The starting design was a 64-residue helical minibinder against the peptide methionine sulfoxide reductase MsrB of Leptospira interrogans serogroup Icterohaemorrhagiae serovar Lai. All structures and binding outcomes here were computed, not measured.

Target sequence: MNYEVNKSDEDWKKELTPEQYRILRQKGTEMAFTGALYKNQDKGTYVCAACGAVLFSSDTKYESGSGWPSFYQPVKDGVVDKQKDSSHGMERTEILCSKCGGHLGHVFNDGPRPTGLRYCINSASLKFQKE

Starting design: DMRRKVMSVVRYVEENGDKVTEEELKEFFMILGLNEEQAKEAAKYVKGMSPERIKDYLYHAFLN

Predicted structure:
Amino acid sequence: MNYEVNKSDEDWKKELTPEQYRILRQKGTEMAFTGALYKNQDKGTYVCAACGAVLFSSDTKYESGSGWPSFYQPVKDGVVDKQKDSSHGMERTEILCSKCGGHLGHVFNDGPRPTGLRYCINSASLKFQKE
Amino acid sequence: DMRRKVMSVVRYVEENGDKVTEEELKEFFMILGLNEEQAKEAAKYVKGMSPERIKDYLYHAFLN
Repeated sequence: MNYEVNKSDEDWKKELTPEQYRILRQKGTEMAFTGALYKNQDKGTYVCAACGAVLFSSDTKYESGSGWPSFYQPVKDGVVDKQKDSSHGMERTEILCSKCGGHLGHVFNDGPRPTGLRYCINSASLKFQKE
Repeated sequence: DMRRKVMSVVRYVEENGDKVTEEELKEFFMILGLNEEQAKEAAKYVKGMSPERIKDYLYHAFLN
């Protein structure tokens, strides 16, 4: 992996909270319905909590009811990477920050128009910058 | 013990298909640890899904 932002595990542990590290660097998932950004309806941008890359906009956030922040597309092509994930007896598509490789969540094909996609993202992987 | 609870719910959903009610789903989510408001929202979200999709959601939400 050749990411623009590349830090040691020890540096990430210093900079991230334990929950952020578990999710962003160890591919954890926050408990459904508990994330701070799940119900956030403010206008603004969602950046990677690790490296600050702009990933999602409130313009594409919607209430899926799934228990995690949901977006129907990222701010532009290339800000996230997609990777097959066969863990836990499921076939899912993992979503990673393309700048630092941090685990964000997964994308599903049960989303709304215009894309039909649901980017199911952990709140702990994001920071919100209010407009 | 969470795995055992999830597997019980999955088996019930597989056996009963379209007959599983939203109220039953809410009760299952409360048993799995959600509060009533969360359980209502989760039940509404999965109502009408195939048993396979409900299983995937439960695994993603509770066994990940």

The binder laid its third and fourth helices across the target's loops. Binder residues L34, Q38, E41 and A42 gathered around target F33, and E41 also formed a hydrogen bond to target Y38 and a salt bridge to target K39. Binder Y45 rested along target S64 to S66. From helix 4, binder Y57, H60 and A61 packed against target W68, while binder R53 paired with target D110.

## Trial 1: M30Q and Q38R

According to the prediction, M30Q with Q38R made the binder far worse at holding the target than the starting design. Binder M30, in helix 2, had made no consistent target contact, while Q38, in helix 3, had leaned on target F33. The variant could not be placed reliably, so contacts could not show which substitution mattered. Neither was kept.

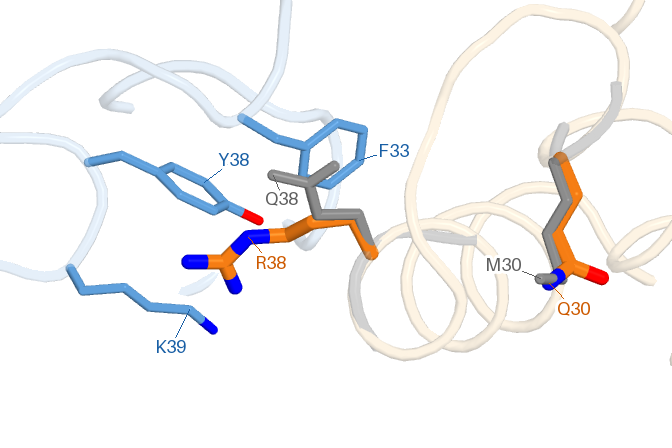
Q38R and M30Q with target F33, Y38 and K39, showing old side chains in gray, new ones in orange and target residues in blue. Only one of the repeated predictions is pictured each time, with dashes for its possible hydrogen bonds; the text follows the consensus of the predictions, so the two can differ.

## Trial 2: E41D and A42G

E41D with A42G, compared with the starting design, was predicted to reduce affinity. Both shortened helix 3 side chains. Aspartate, one methylene shorter than glutamate, kept the salt bridge to target K39 but lost the hydrogen bond to target Y38 and the packing against target F33, Y38 and G65. Glycine only grazed F33. Lost reach was a plausible cause, and the pair was dropped.

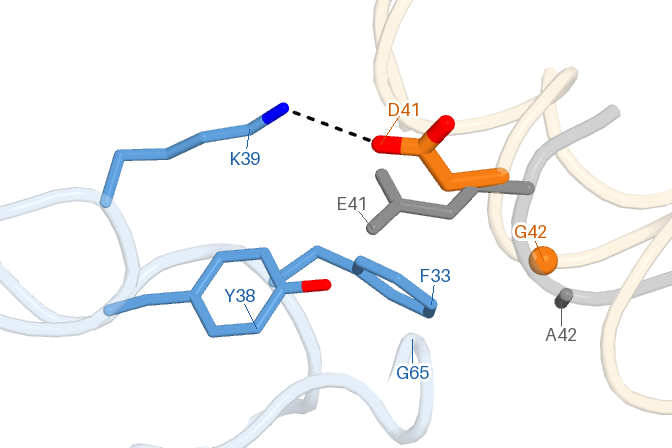
E41D and A42G beside target F33, Y38, K39 and G65.

## Trial 3: E41D and H60E

E41D with H60E probably pushed predicted binding downward from the starting design. Binder D41 again retained only its salt bridge. In helix 4, H60 had packed against target W68, R92, H106 and F108 and hydrogen-bonded to R92. Glutamate stayed against W68, formed a salt bridge with the positively charged R92 and hydrogen-bonded to target T29, but left H106 and F108. The pair was not kept.

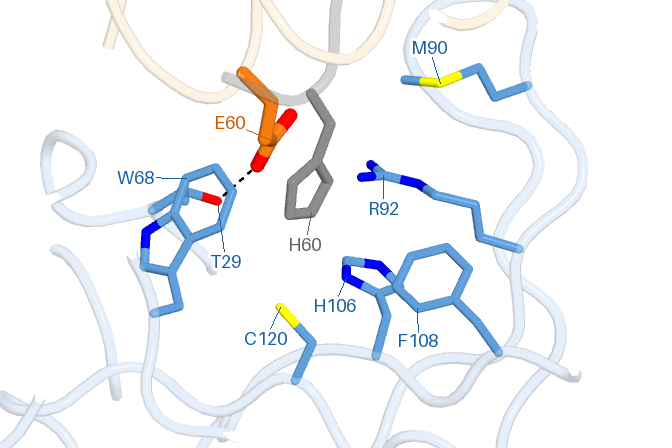
H60E among target T29, W68, R92, H106 and F108.

## Trial 4: E41D and H60M

Judged against the starting design, E41D with H60M conferred essentially no change in modelled binding. Binder D41 lost the same contacts as before. The flexible, nonpolar methionine preserved histidine's packing against target W68, R92 and F108, without the hydrogen bond. It may have offset a cost at binder position 41, but was not tested alone. The starting design remained the best so far.

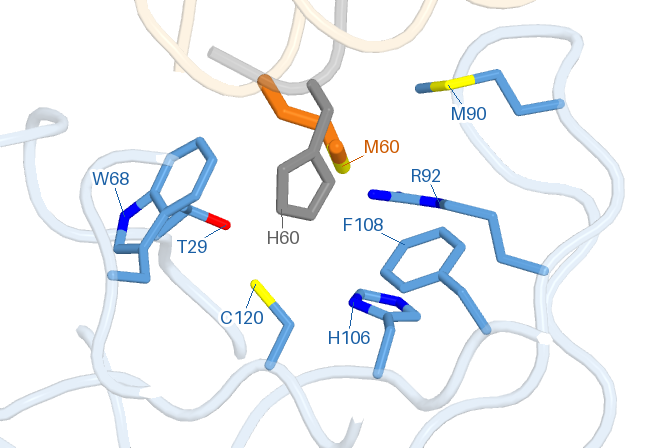
H60M among target W68, R92, H106 and F108.

## Trial 5: L32A and H60E

The predicted interaction with the target benefited from L32A with H60E, relative to the starting design. In helix 2, L32 had made no lasting target contact, and alanine only brushed target M31. Binder E60 again traded histidine's contacts with target H106 and F108 for a salt bridge to target R92 and a hydrogen bond to target T29. Binder Q38 and A61 gained hydrogen bonds to the target backbone, and binder F62 settled against target M31.

An acid beside R92 plausibly helped, which would implicate E41D in trial 3, though the two substitutions here were not separated. Both were carried forward into the new best design so far.

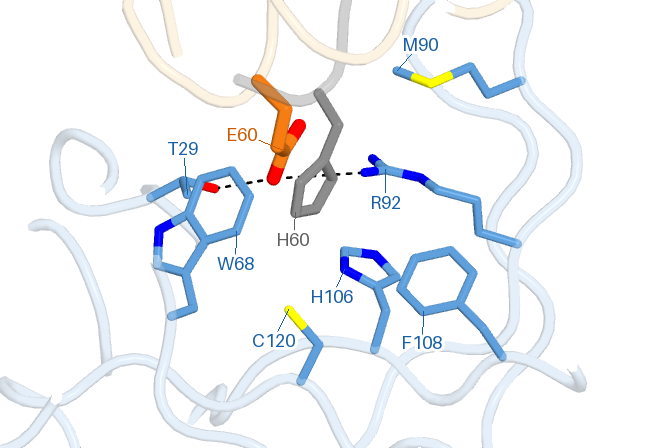
H60E with target T29, W68, M90 and R92.

## Trial 6: E15K and E41D

According to the prediction, E15K with E41D left the binder much worse at holding the target than the best design so far. Binder position 15, in helix 1, had no regular target contact with either charge. D41 kept only its salt bridge to target K39, and binder F62 and N64 lost contacts too. The familiar losses at position 41 did not explain why this drop was so large. Both substitutions were discarded.

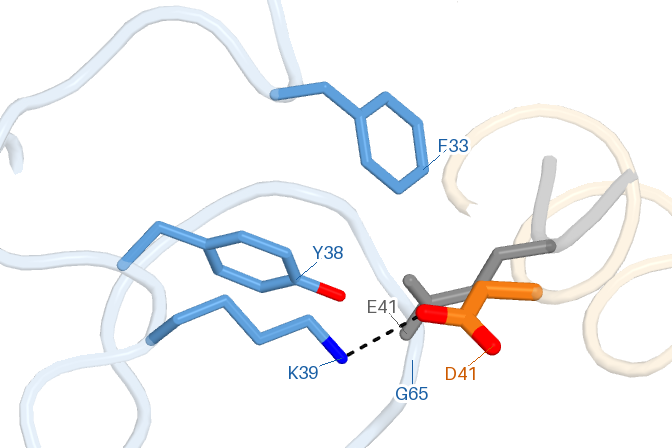
E41D beside target F33, Y38, K39 and G65.

## Trial 7: Q38Y and D56L

Q38Y with D56L, compared with the best design so far, was predicted to preserve affinity. The new tyrosine gave up glutamine's hydrogen bond to the backbone of target F33 but spread across target F33, Y38 and K39. In helix 4, D56 had touched target M90, and leucine also reached target H88 and R92. Meanwhile binder E41 lost its packing, so gains and losses may have cancelled. Neither was kept.

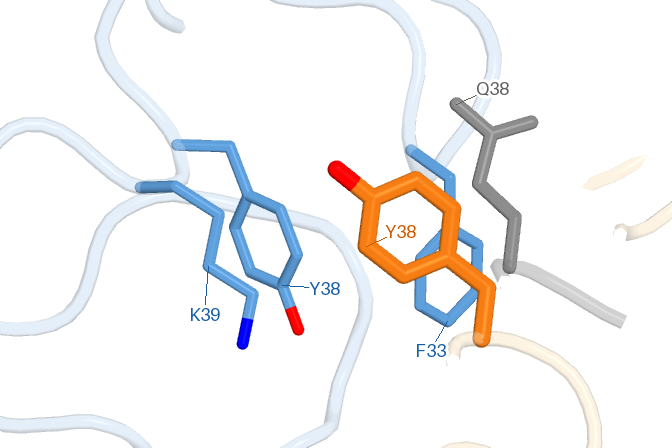
Binder Q38Y against target F33, Y38 and K39.

## Trial 8: E41W and Y45Q

E41W with Y45Q pushed computed binding far below that of the best design so far. A bulky tryptophan replaced the acid that had engaged target Y38 and K39, and glutamine replaced the ring lying over target G65 and S66. No dependable bound structure emerged. Disturbing both helix 3 positions may have removed too much support, and the pair was dropped.

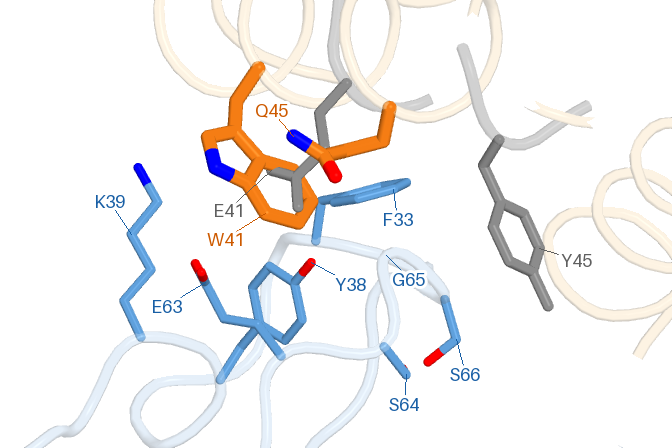
E41W and Y45Q with target F33, Y38, K39, G65 and S66.

## Trial 9: Y59T and E60D

Judged against the best design so far, Y59T with E60D conferred slightly improved predicted binding. In helix 4, Y59 had packed against and hydrogen-bonded to target H88, whereas threonine rested on target M90. The shorter D60 kept the contact with target W68 and the salt bridge to target R92, but both it and binder N64 let go of target T29. These contacts did not readily explain the small gain. Both substitutions were carried forward.

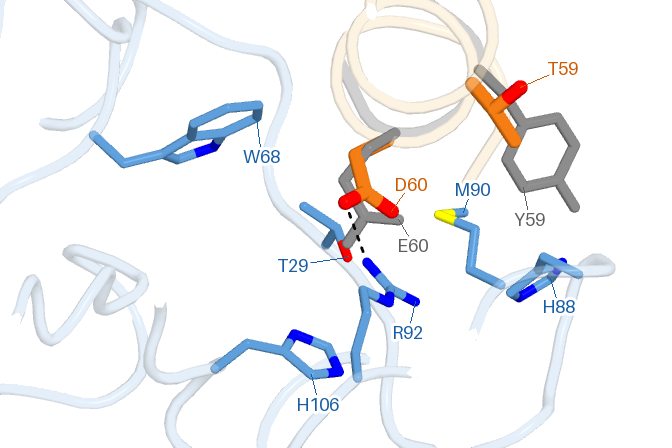
E60D and Y59T among target T29, W68, H88, M90 and R92.

## Trial 10: S8E and A42M

The modelled interaction was essentially unaffected when S8E and A42M were added to the best design so far. Binder position 8, in helix 1, stayed out of the interface. Methionine packed against target F33 as alanine had, but binder L34 lost contact with that residue and binder Q38 lost its hydrogen bond to it. The added bulk seemed only to displace neighbours. Neither substitution was kept.

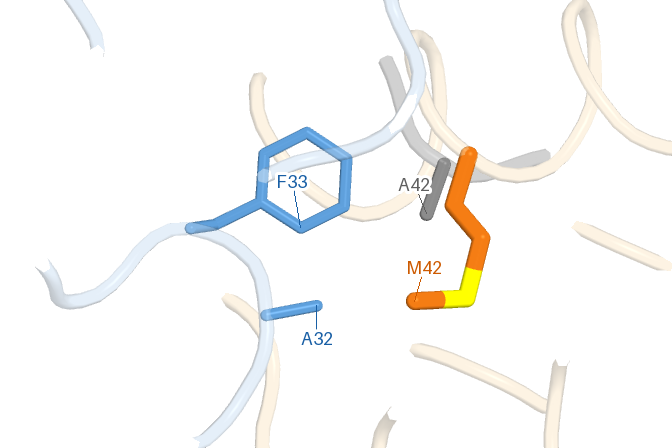
A42M beside target A32 and F33.

## Trial 11: A42G

According to the prediction, A42G alone made the binder better at holding the target than the best design so far. Alanine had packed against target F33, and glycine scarcely reached it. Removing the methyl group may have let helix 3 settle more comfortably, but no new favourable contact accounted for the gain. The result cast suspicion on E41D in trial 2, although the background differed. A42G was carried forward.

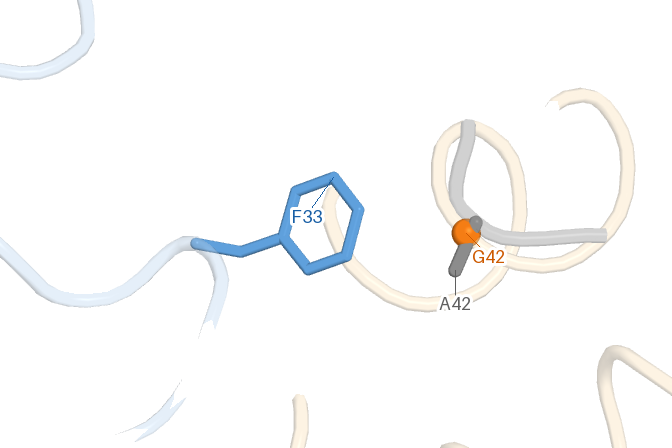
A42G beside target F33.

## Trial 12: A32L

A32L, compared with the best design so far, was predicted to leave affinity about the same. Restoring leucine in helix 2 removed only a glancing contact with target M31. This suggested that H60E had supplied most of the gain in trial 5. The binder kept its alanine.

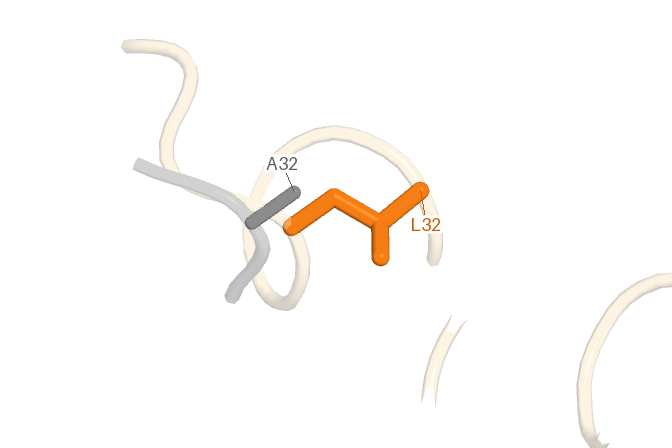
Binder A32L, with no target residue near enough to be drawn.

## Trial 13: E41D and Y57F

E41D with Y57F pushed predicted binding downward from the best design so far. Binder D41 still reached target F33 and K39 but lost both its packing and its hydrogen bond with target Y38. In helix 4, Y57 had touched target S66 and W68 and hydrogen-bonded to the S66 backbone. Phenylalanine, lacking the hydroxyl, lay against target F33 and W68. Either lost hydrogen bond could have mattered, and the pair was dropped.

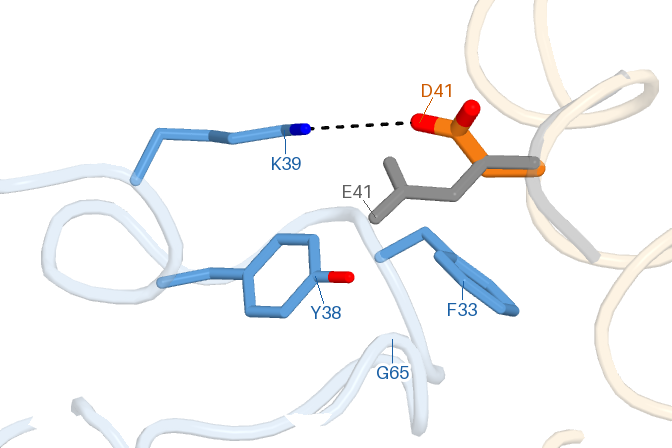
E41D with target F33, Y38, K39 and G65.

## Trial 14: D60A

Judged against the best design so far, D60A conferred no appreciable change in computed binding. Alanine gave up the salt bridge to target R92 and only skimmed target W68 and its neighbours, while binder N64 gained hydrogen bonds to target T29. The salt bridge therefore appeared dispensable, or at least replaceable. Aspartate was retained.

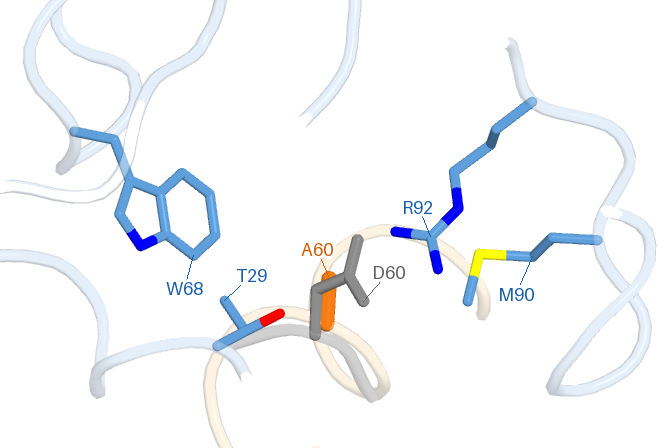
D60A among target T29, W68, M90 and R92.

## Trial 15: D56V

The predicted interaction suffered when D56V was made in the best design so far. Valine extended aspartate's contact with target M90 to target H88 and R92, but binder T59 lost M90 and binder N64 lost H88. Leucine had reached the same residues in trial 7 without a net gain, so nonpolar packing here may have competed with existing contacts. Valine is also a poor helix former. It was not kept.

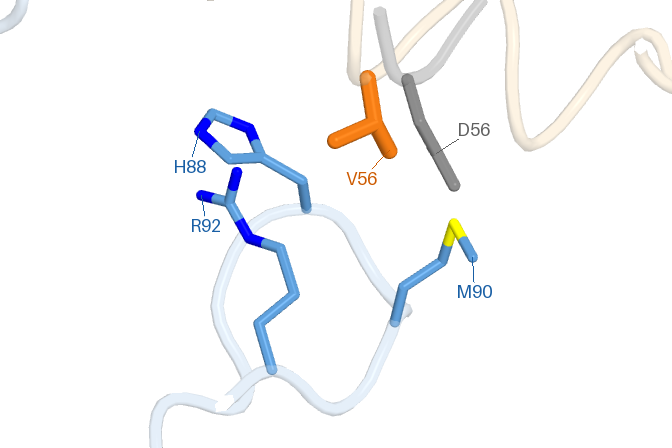
D56V against target H88, M90 and R92.

## Trial 16: A61I

According to the prediction, A61I made the binder far worse at holding the target than the best design so far. Binder A61, in helix 4, had sat against target W68 and shared a backbone-to-backbone hydrogen bond with target A32. The variant had no trustworthy bound arrangement, plausibly because such a close approach left no room for a branched side chain. Alanine stayed.

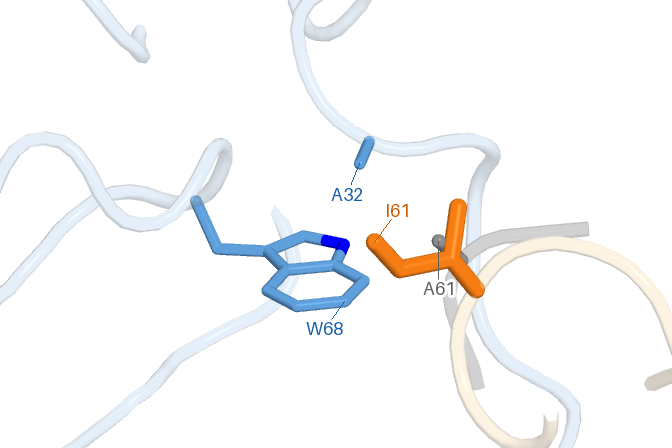
A61I beside target A32 and W68.

## Trial 17: Y57F

Y57F alone, compared with the best design so far, was predicted to preserve affinity. The ring again lost target S66, stayed on target W68 and picked up target F33, so the hydroxyl appeared optional. Because trial 13 used the same background, its loss was most reasonably assigned to E41D. Tyrosine was retained.

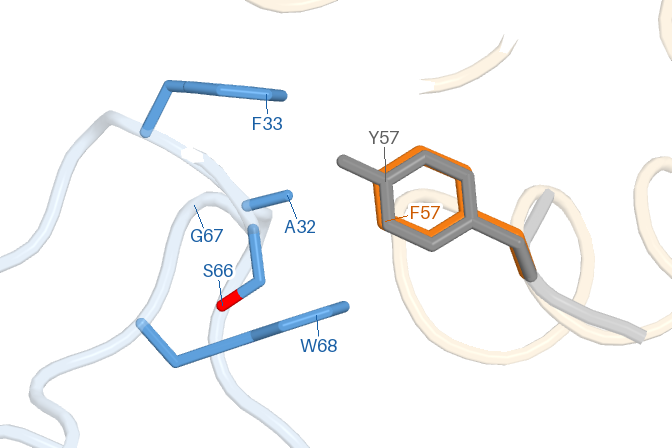
Y57F among target F33, S66, G67 and W68.

## Trial 18: D60L

D60L pushed modelled binding below that of the best design so far. Leucine packed against target M90 and R92 but lost the salt bridge and the contact with target W68, and binder N64 exchanged its hydrogen bond to target H88 for one to target T29. Since alanine had been tolerated, as had methionine in a paired trial, leucine's branched shape was a likelier cause than the missing charge. It was not kept.

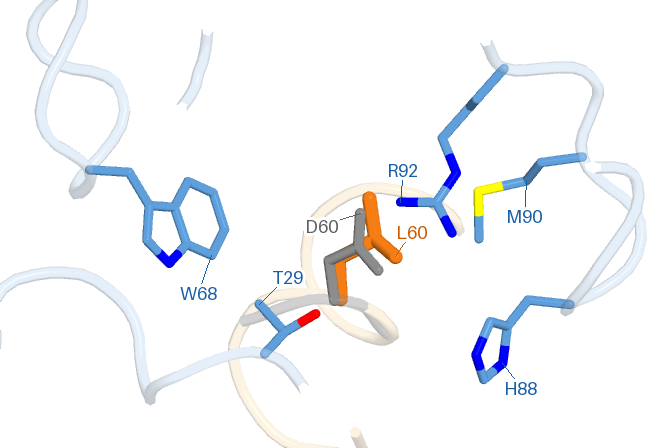
D60L among target T29, W68, H88, M90 and R92.

## The final design and what the target favours

The overall best was the design from trial 11, carrying L32A, A42G, Y59T and H60D relative to the start. It was predicted to bind far better than the starting design, with a confidently modelled interface.

Final design: DMRRKVMSVVRYVEENGDKVTEEELKEFFMIAGLNEEQAKEGAKYVKGMSPERIKDYLTDAFLN

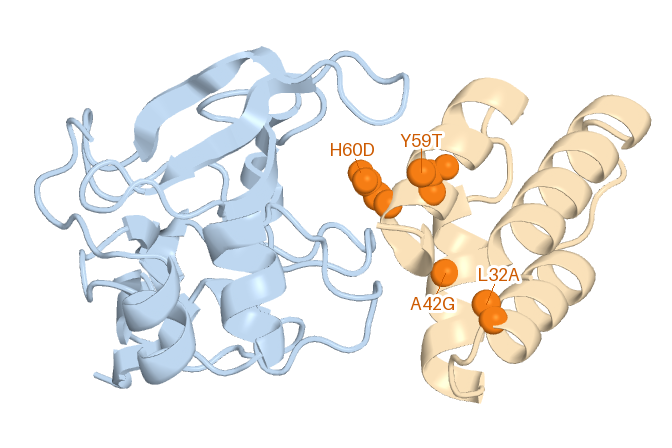
The whole final complex, with the target pale blue, the binder pale orange and side chains that differ from the start as orange spheres.

The predictions favoured a binder that enclosed two target aromatics, F33 and W68. Around F33, binder L34, Q38 and E41 supplied the packing, and glycine was preferred to alanine at binder position 42. Position 41 favoured glutamate, long enough to reach target Y38 as well as K39. Binder Y45 covered target G65 and S66, and binder R53 paired with target D110, though neither was tested alone.

Around W68, the predictions accepted either tyrosine or phenylalanine at binder position 57 and favoured keeping the small alanine at 61. Binder position 60 suited an acid facing target R92, although alanine did about as well. Binder D56 and T59 rested against target M90.

The substitutions to avoid, by these predictions, were aspartate at binder position 41 and branched nonpolar residues in helix 4, namely valine at 56, leucine at 60 and especially isoleucine at 61. M30Q with Q38R and E41W with Y45Q were also strongly disfavoured as pairs. Overall, the predictions favoured preserving the reach of binder E41 while keeping binder positions 42, 60 and 61 compact.